A minibinder against an archaeal ketosteroid isomerase-related protein

A phenylalanine on a β-strand of the target offers a binder its aromatic ring, with a methionine and other nonpolar side chains on neighbouring strands and charged loops at the margins. The target is an archaeal protein annotated as putatively related to ketosteroid isomerase, and the binder has 91 residues. All structures and outcomes here are computed from predicted complexes, not measured.

Target sequence: MSNVPLIQEFYELFKNKDKKYLDFCHDEIEWITMDKMPNGGTFHGIKEIFEEYFPKMLSNFKEFHAIPEQFLDFKDHVMVIGRYQGISKSDKQFDVQFSHVYLVQYGKIIQFRQFTDTKIIQESLN

Starting binder: GKKYFVHVQNIEDGIAIIVFERDIEDPDDVKQYIFEVNSEEELDEFIEFFKTKIKSLAERLLKQLKEVKEKKKNEEAKKLVEKAIEKVINN

In silico complex, binder last:
């Protein structure tokens, strides 16, 4: 069975701020960002990711949108290619490609891995 | 046999090369390989990976690199990866 529908729904729920997206997350989920994201690093568990990292990271921006464009089925992995688009609190716009790789087991996301050009994002903060 | 998917993603100081390898005879056997190429040392890891791989992977990677639109900073990393692929193909 494909895990793509699960990841598609995860993005939609997250976009709509519908906390049901937590239902797709394993309790020990690992969230690997680019180290050079604002407040970036590797985080473990729902609290570190969604109650600590995301609020801190997003506080740098007036708008920050992860817009998925392509979902690729690699069995237990799902790769998503898309764009980050937004406006920093310095009123600078950015638009940069991302690649996200999810590992899904038994209907739960157990790992997320981010790839993006963080220089573009960091320059928007100047 | 094996079937490969290759994606090249710009990162701050170079590129990330994301590879999914699928076994044709067992399509549930999918392997992930990820390389971040920001330096010659990281390129050596990539070359070692390619020494054991078939020509089709190298051709797909070269195609993906050609399609990536780059900032000036990533151009050195792309050239290093392209050079490594050419070594593998021409051996």

The binder initially lays three strands across the site. Its Gln9, Ala16, Ile18 and Ile34 meet that phenylalanine, target Phe115, while its Phe5, Phe20 and Val30 cover target Phe74. Each candidate carries substitutions in the binder and is compared with the baseline, the best design up to that point.

1. With His7Tyr/Gln9Thr, binding is expected to decrease relative to the baseline. Both positions lie on the binder's first strand. Tyr7 still rests on target Met79 and Ile81, but hydrogen-bonds to Gln97 instead of Ser99. Gln9 bonded to the target's Gln97 and Ser99 backbone and to the Ser99 side chain, whereas the shorter threonine only grazes them. Binder Asn10 also loses its backbone bond to target Asp117. Lost reach is a plausible cause, though the substitutions cannot be separated.

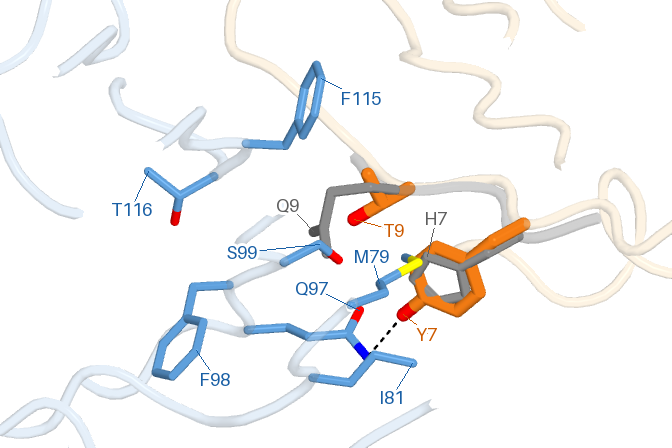
His7Tyr/Gln9Thr near target Met79, Ile81, Gln97, Ser99 and Phe115, with old side chains gray, new ones orange and target residues blue. The close-ups each come from a single predicted structure, whose polar contacts are dashed; the description keeps to bonds found in a majority of the models.

2. In the Ile89Lys variant, predicted recognition of the target is intact. Neither side chain makes steady contact from this spot in the third helix, and the starting design remains the baseline.

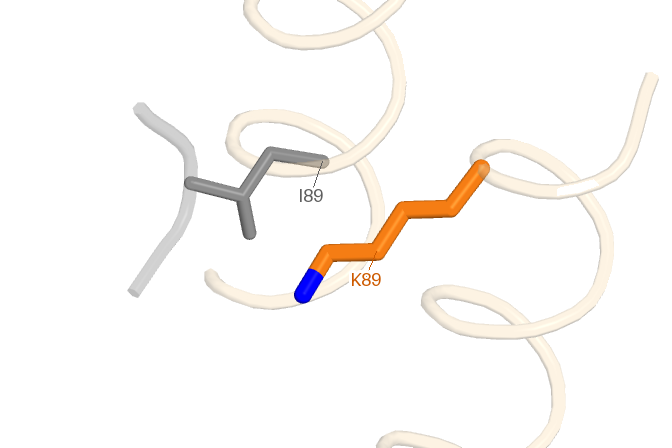
Ile89Lys, with the old binder laid onto the new pose and no target residue close enough to draw.

3. In silico, Lys66Glu has an affinity on par with the baseline. This charge reversal in the second helix lies away from the target, which probably explains the indifference. It is not kept.

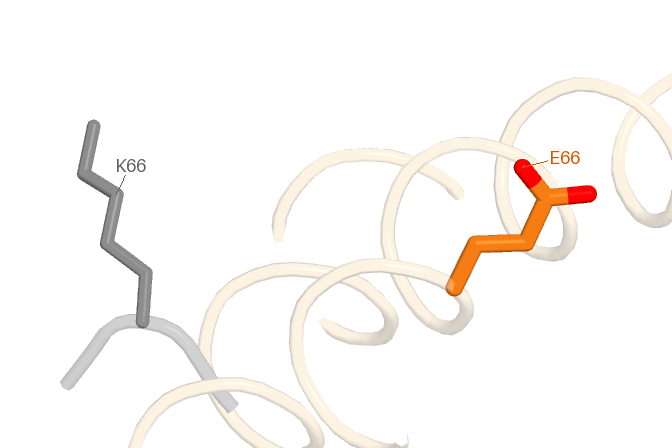
Lys66Glu, with the old binder overlaid on the new pose and no target residue within drawing range.

4. Assuming the binder acquires Glu42Lys/Leu57Gln, the complex is predicted to be more stable. Position 42 is in the first helix and 57 in a loop, and neither holds a contact with the target before or after. The contacts do not explain the gain, and neither substitution can be credited alone. Both enter the baseline.

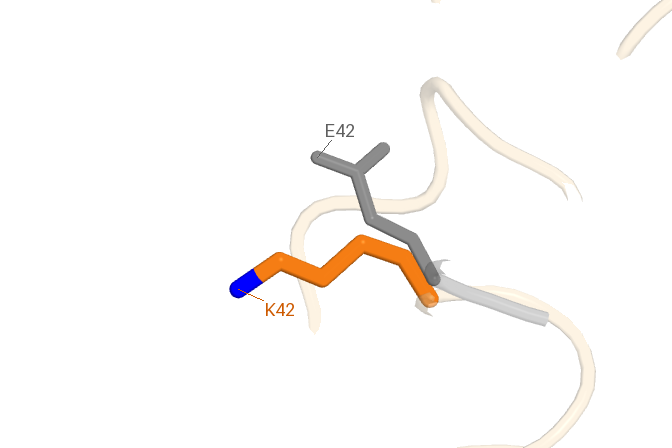
Glu42Lys, with no target residue near enough to show.

5. The complex bearing Gln9Tyr/Glu12Ile is likely much looser than the baseline's. The pair removes the Gln9 amide and a loop carboxylate that formed a salt bridge with target Lys36 and a hydrogen bond with Thr118. No reliable binding arrangement emerges, so the new contacts cannot be read, nor the blame assigned from this candidate alone.

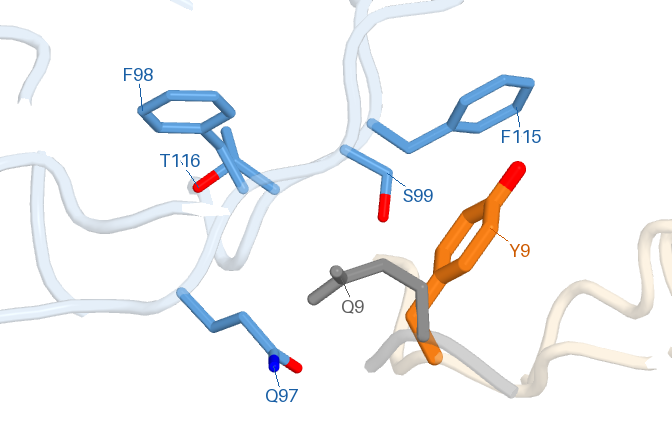
Gln9Tyr, shown with target Gln97, Phe98, Ser99, Phe115 and Thr116.

6. As for His7Phe, the binder is predicted to hold the target about as tightly as before. The phenyl ring gives up histidine's hydrogen bond to target Ser99, keeps Met79 and Ile81, and reaches Leu72 and Phe74, while binder Phe5 loses Leu72. Extra nonpolar contact seems to offset the losses. His7 stays.

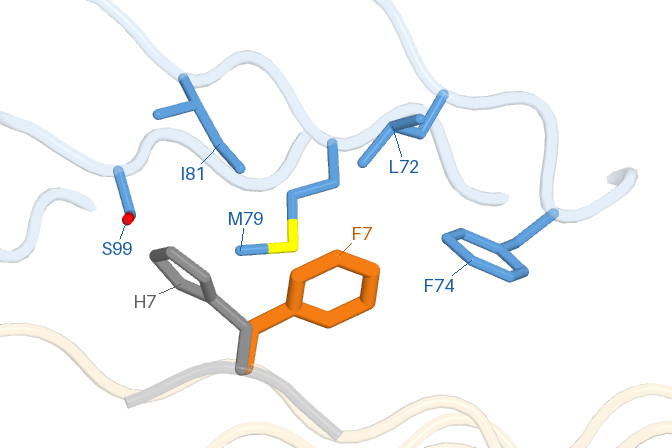
His7Phe among target Leu72, Phe74, Met79, Ile81 and Ser99.

7. With Lys72Gln, binding is expected to increase greatly. This binder loop position had no steady contact, and glutamine only brushes target Asp117. Elsewhere, binder Lys73 gains contact with target Ile120 and binder Phe5 with Met79, while binder Glu12 trades its salt bridge to target Lys36 for simple packing. Removing a positive charge may let the loop settle near target Lys119, though these modest shifts hardly account for so large a gain. Gln72 joins the baseline.

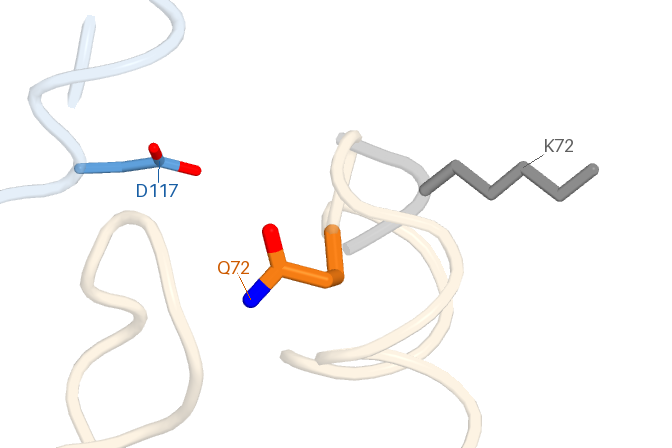
Lys72Gln beside target Asp117, with the old binder laid onto the new pose.

8. In the Arg22Lys variant, modelled recognition is essentially unchanged. From the second strand, lysine preserves arginine's hydrogen bond to the target's Asp73 backbone and adds contact with Phe74. Either long, basic side chain apparently serves, and Arg22 is retained.

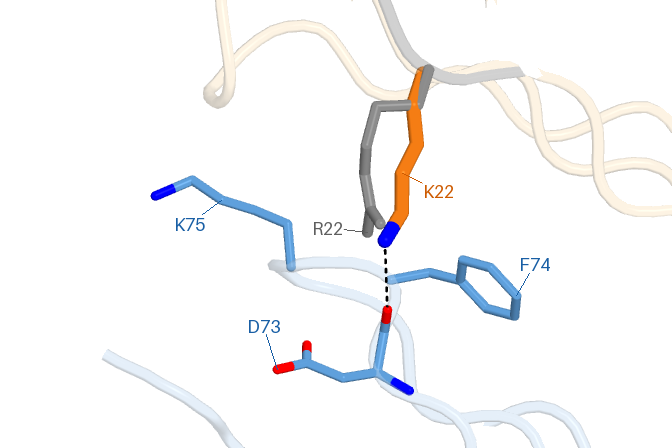
Arg22Lys with target Asp73, Phe74 and Lys75.

9. In silico, Ile18Val matches the baseline in affinity. Although a carbon smaller, valine still sits against target Met79 and Phe115 from the second strand, while binder Phe5 slips off Met79. This nonpolar patch seems to accept either branched side chain. Ile18 stays.

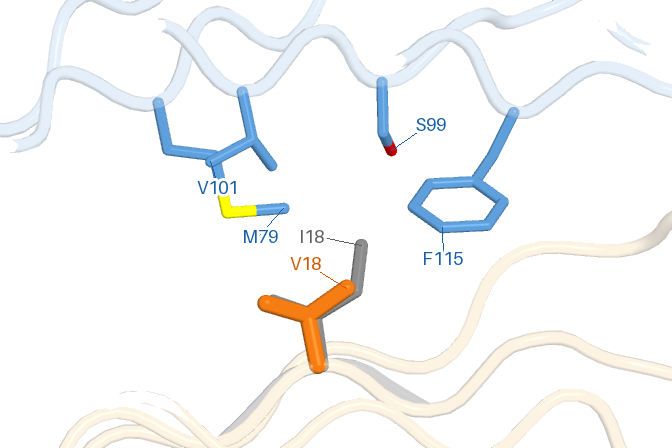
Ile18Val facing target Met79, Ser99, Val101 and Phe115.

10. If the binder acquires Glu12Ala, the complex should be about as stable as before. Alanine keeps contact with target Lys119, but loses Lys36 and the hydrogen bonds to Thr118 and the Lys119 backbone. Such bonds at the rim may be worth little because water competes for them. The baseline is unchanged.

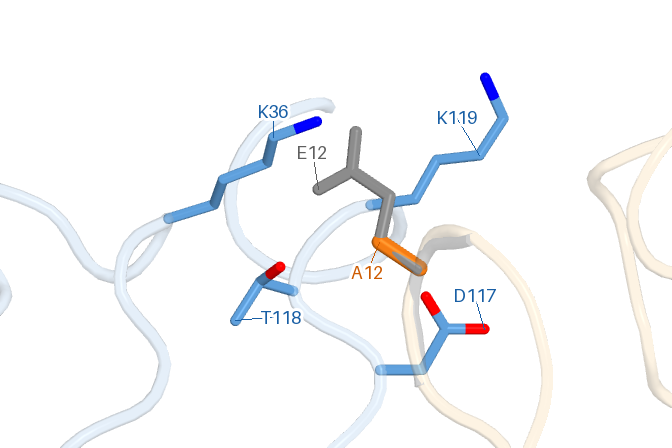
Glu12Ala near target Lys36, Asp117, Thr118 and Lys119.

11. The complex bearing Lys73Arg is likely far looser than the baseline's. Like lysine, arginine lies against target Lys119 and Ile120 from this binder loop. It adds a salt bridge to target Asp117, but brings its charge close to Lys119. Binder Glu12 regains its salt bridge to target Lys36, and binder Phe5 loses Met79. The bulkier charged group may sit badly beside Lys119, though the contacts leave the size of the drop unexplained. Lys73 stays.

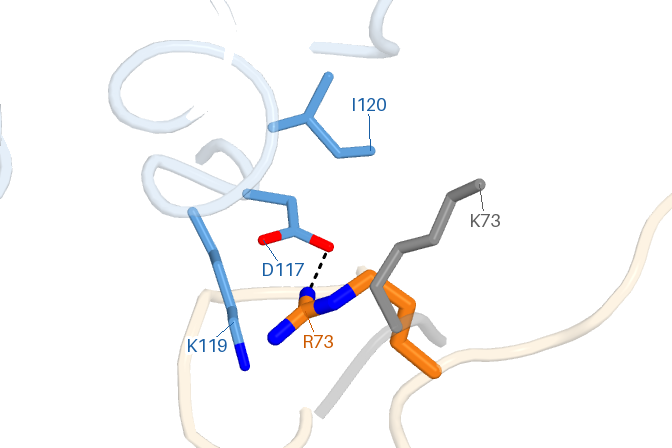
Lys73Arg with target Asp117, Lys119 and Ile120.

12. As for Gln9Tyr alone, the binder is predicted to hold the target much more loosely. Tyrosine touches target Met79, Gln97 and Phe115 and still bonds to Ser99, but loses Phe98 and glutamine's bonds to the target backbone. Binder His7 also loses its bond to Ser99, and binder Ile18 its contact with Met79. The ring probably crowds its neighbours without replacing the amide. This substitution could by itself account for the fall in candidate 5, and Gln9 remains.

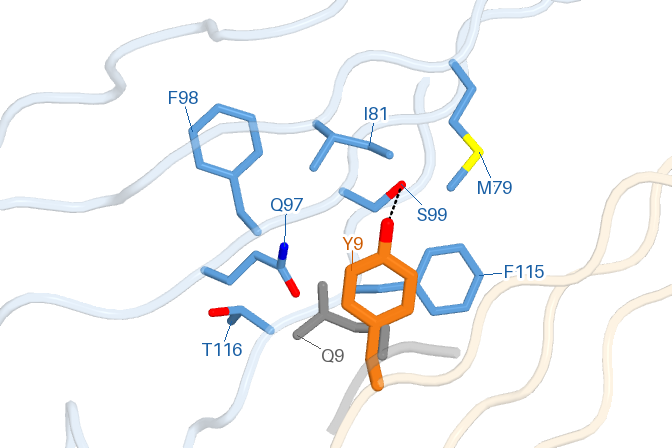
Gln9Tyr amid target Met79, Ile81, Gln97, Phe98, Ser99 and Phe115.

13. With Lys73Glu, binding is expected to stay level with the baseline. Packing against target Lys119 and Ile120 gives way to a backbone hydrogen bond with Lys119, and the new carboxylate approaches the like-charged target Glu123. These effects may cancel, and a positive charge appears unnecessary here. The substitution is not kept.

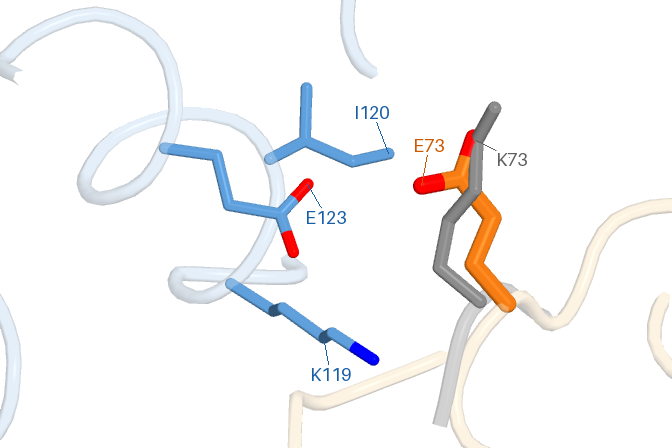
Lys73Glu near target Lys119, Ile120 and Glu123.

14. In the Glu36Phe variant, predicted recognition is much the same. Both side chains lean on target Phe115 from the third strand. Binder Ile34 gains target Arg113, while binder Phe5 and Glu12 shed some contacts. An aromatic partner for Phe115 brings no net benefit here, so Glu36 stays.

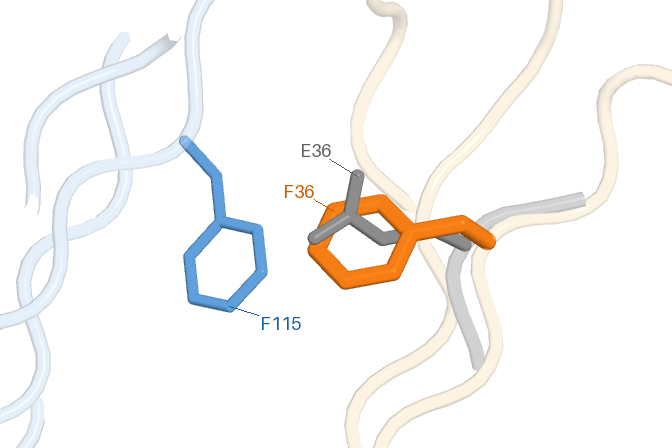
Glu36Phe beside target Phe115.

15. In silico, the affinity of Gln9Arg/Ile11Thr falls far below the baseline's. The pair puts a long, charged side chain in place of the amide and makes polar the loop residue that lay on target Met34. The model finds no dependable pose. The result fits a need for Gln9, but Ile11Thr may contribute too, and both are discarded.

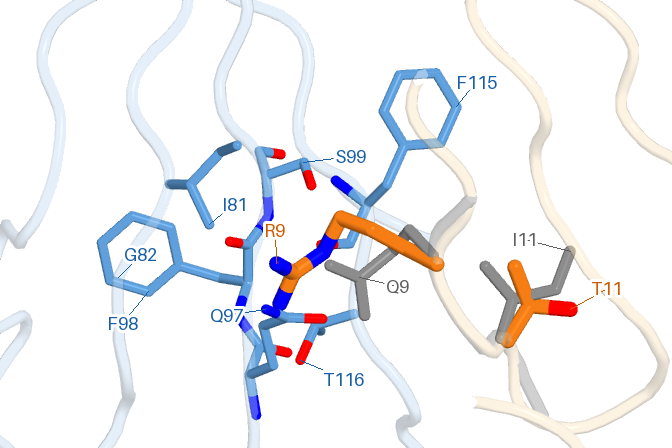
Gln9Arg/Ile11Thr laid onto the earlier design's pose, with target Ile81, Gln97, Phe98, Ser99 and Phe115.

16. Assuming the binder acquires Arg22Gln/Gln32Glu, predicted stability is about unchanged. Gln22 loses arginine's bond to the target's Asp73 backbone and merely skims Lys75. On the third strand, Glu32 gives up the hydrogen bond to target His77 and only lightly touches it, Val101 and Arg113. These peripheral bonds appear dispensable, but the pair offers no gain and is not kept.

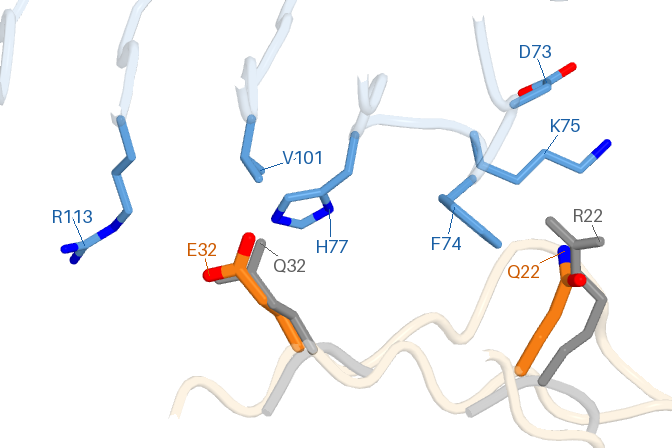
Arg22Gln/Gln32Glu with target Asp73, Phe74, Lys75, His77, Val101 and Arg113.

17. The complex bearing Asp13Glu is likely no different in strength from the baseline's. Aspartate in this loop now scarcely reaches target Lys36, whereas the longer glutamate forms a salt bridge with it, as does binder Glu12. Binder Lys73 meanwhile loses target Ile120. The added charge pairing brings no net gain, and Asp13 stays.

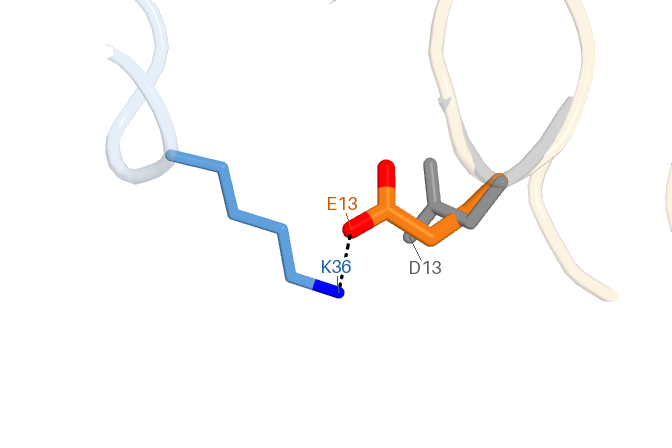
Asp13Glu next to target Lys36.

The best design is candidate 7, carrying Glu42Lys/Leu57Gln/Lys72Gln. Its modelled interface is confident, and it is predicted to bind far better than the starting design.

Final binder: GKKYFVHVQNIEDGIAIIVFERDIEDPDDVKQYIFEVNSEEKLDEFIEFFKTKIKSQAERLLKQLKEVKEKQKNEEAKKLVEKAIEKVINN

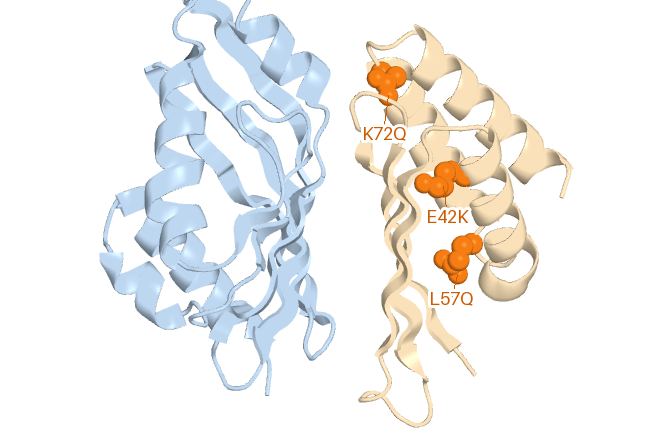
The whole final complex, with the target pale blue, the binder pale orange and side chains that differ from the start as orange spheres.

The predictions favor glutamine at binder position 9, where it bonds to the target's Gln97 and Ser99 backbone and rests on Phe98 and Phe115. Every candidate replacing it fares worse, although only tyrosine is tested alone. Around it, the models retain nonpolar cover of target Phe74, Met79 and Phe115 by binder Phe5, Ala16, Ile18, Phe20, Val30 and Ile34, along with binder Asn10 bonding to target Asp117 and binder Ile11 on target Met34. Of these, only position 18 is varied alone, and it accepts valine. Position 7 takes histidine or phenylalanine.

Near target Asp117 to Ile120, the predictions favor neutral glutamine over lysine at binder position 72, and lysine or glutamate over arginine at 73. They also favor Lys42 with Gln57, for reasons the contacts do not reveal. Polar contacts from binder positions 12, 13, 22 and 32 look negotiable, and extra salt bridges to target Lys36 bring no predicted benefit. The clearest things to avoid are replacing Gln9 and placing arginine at 73.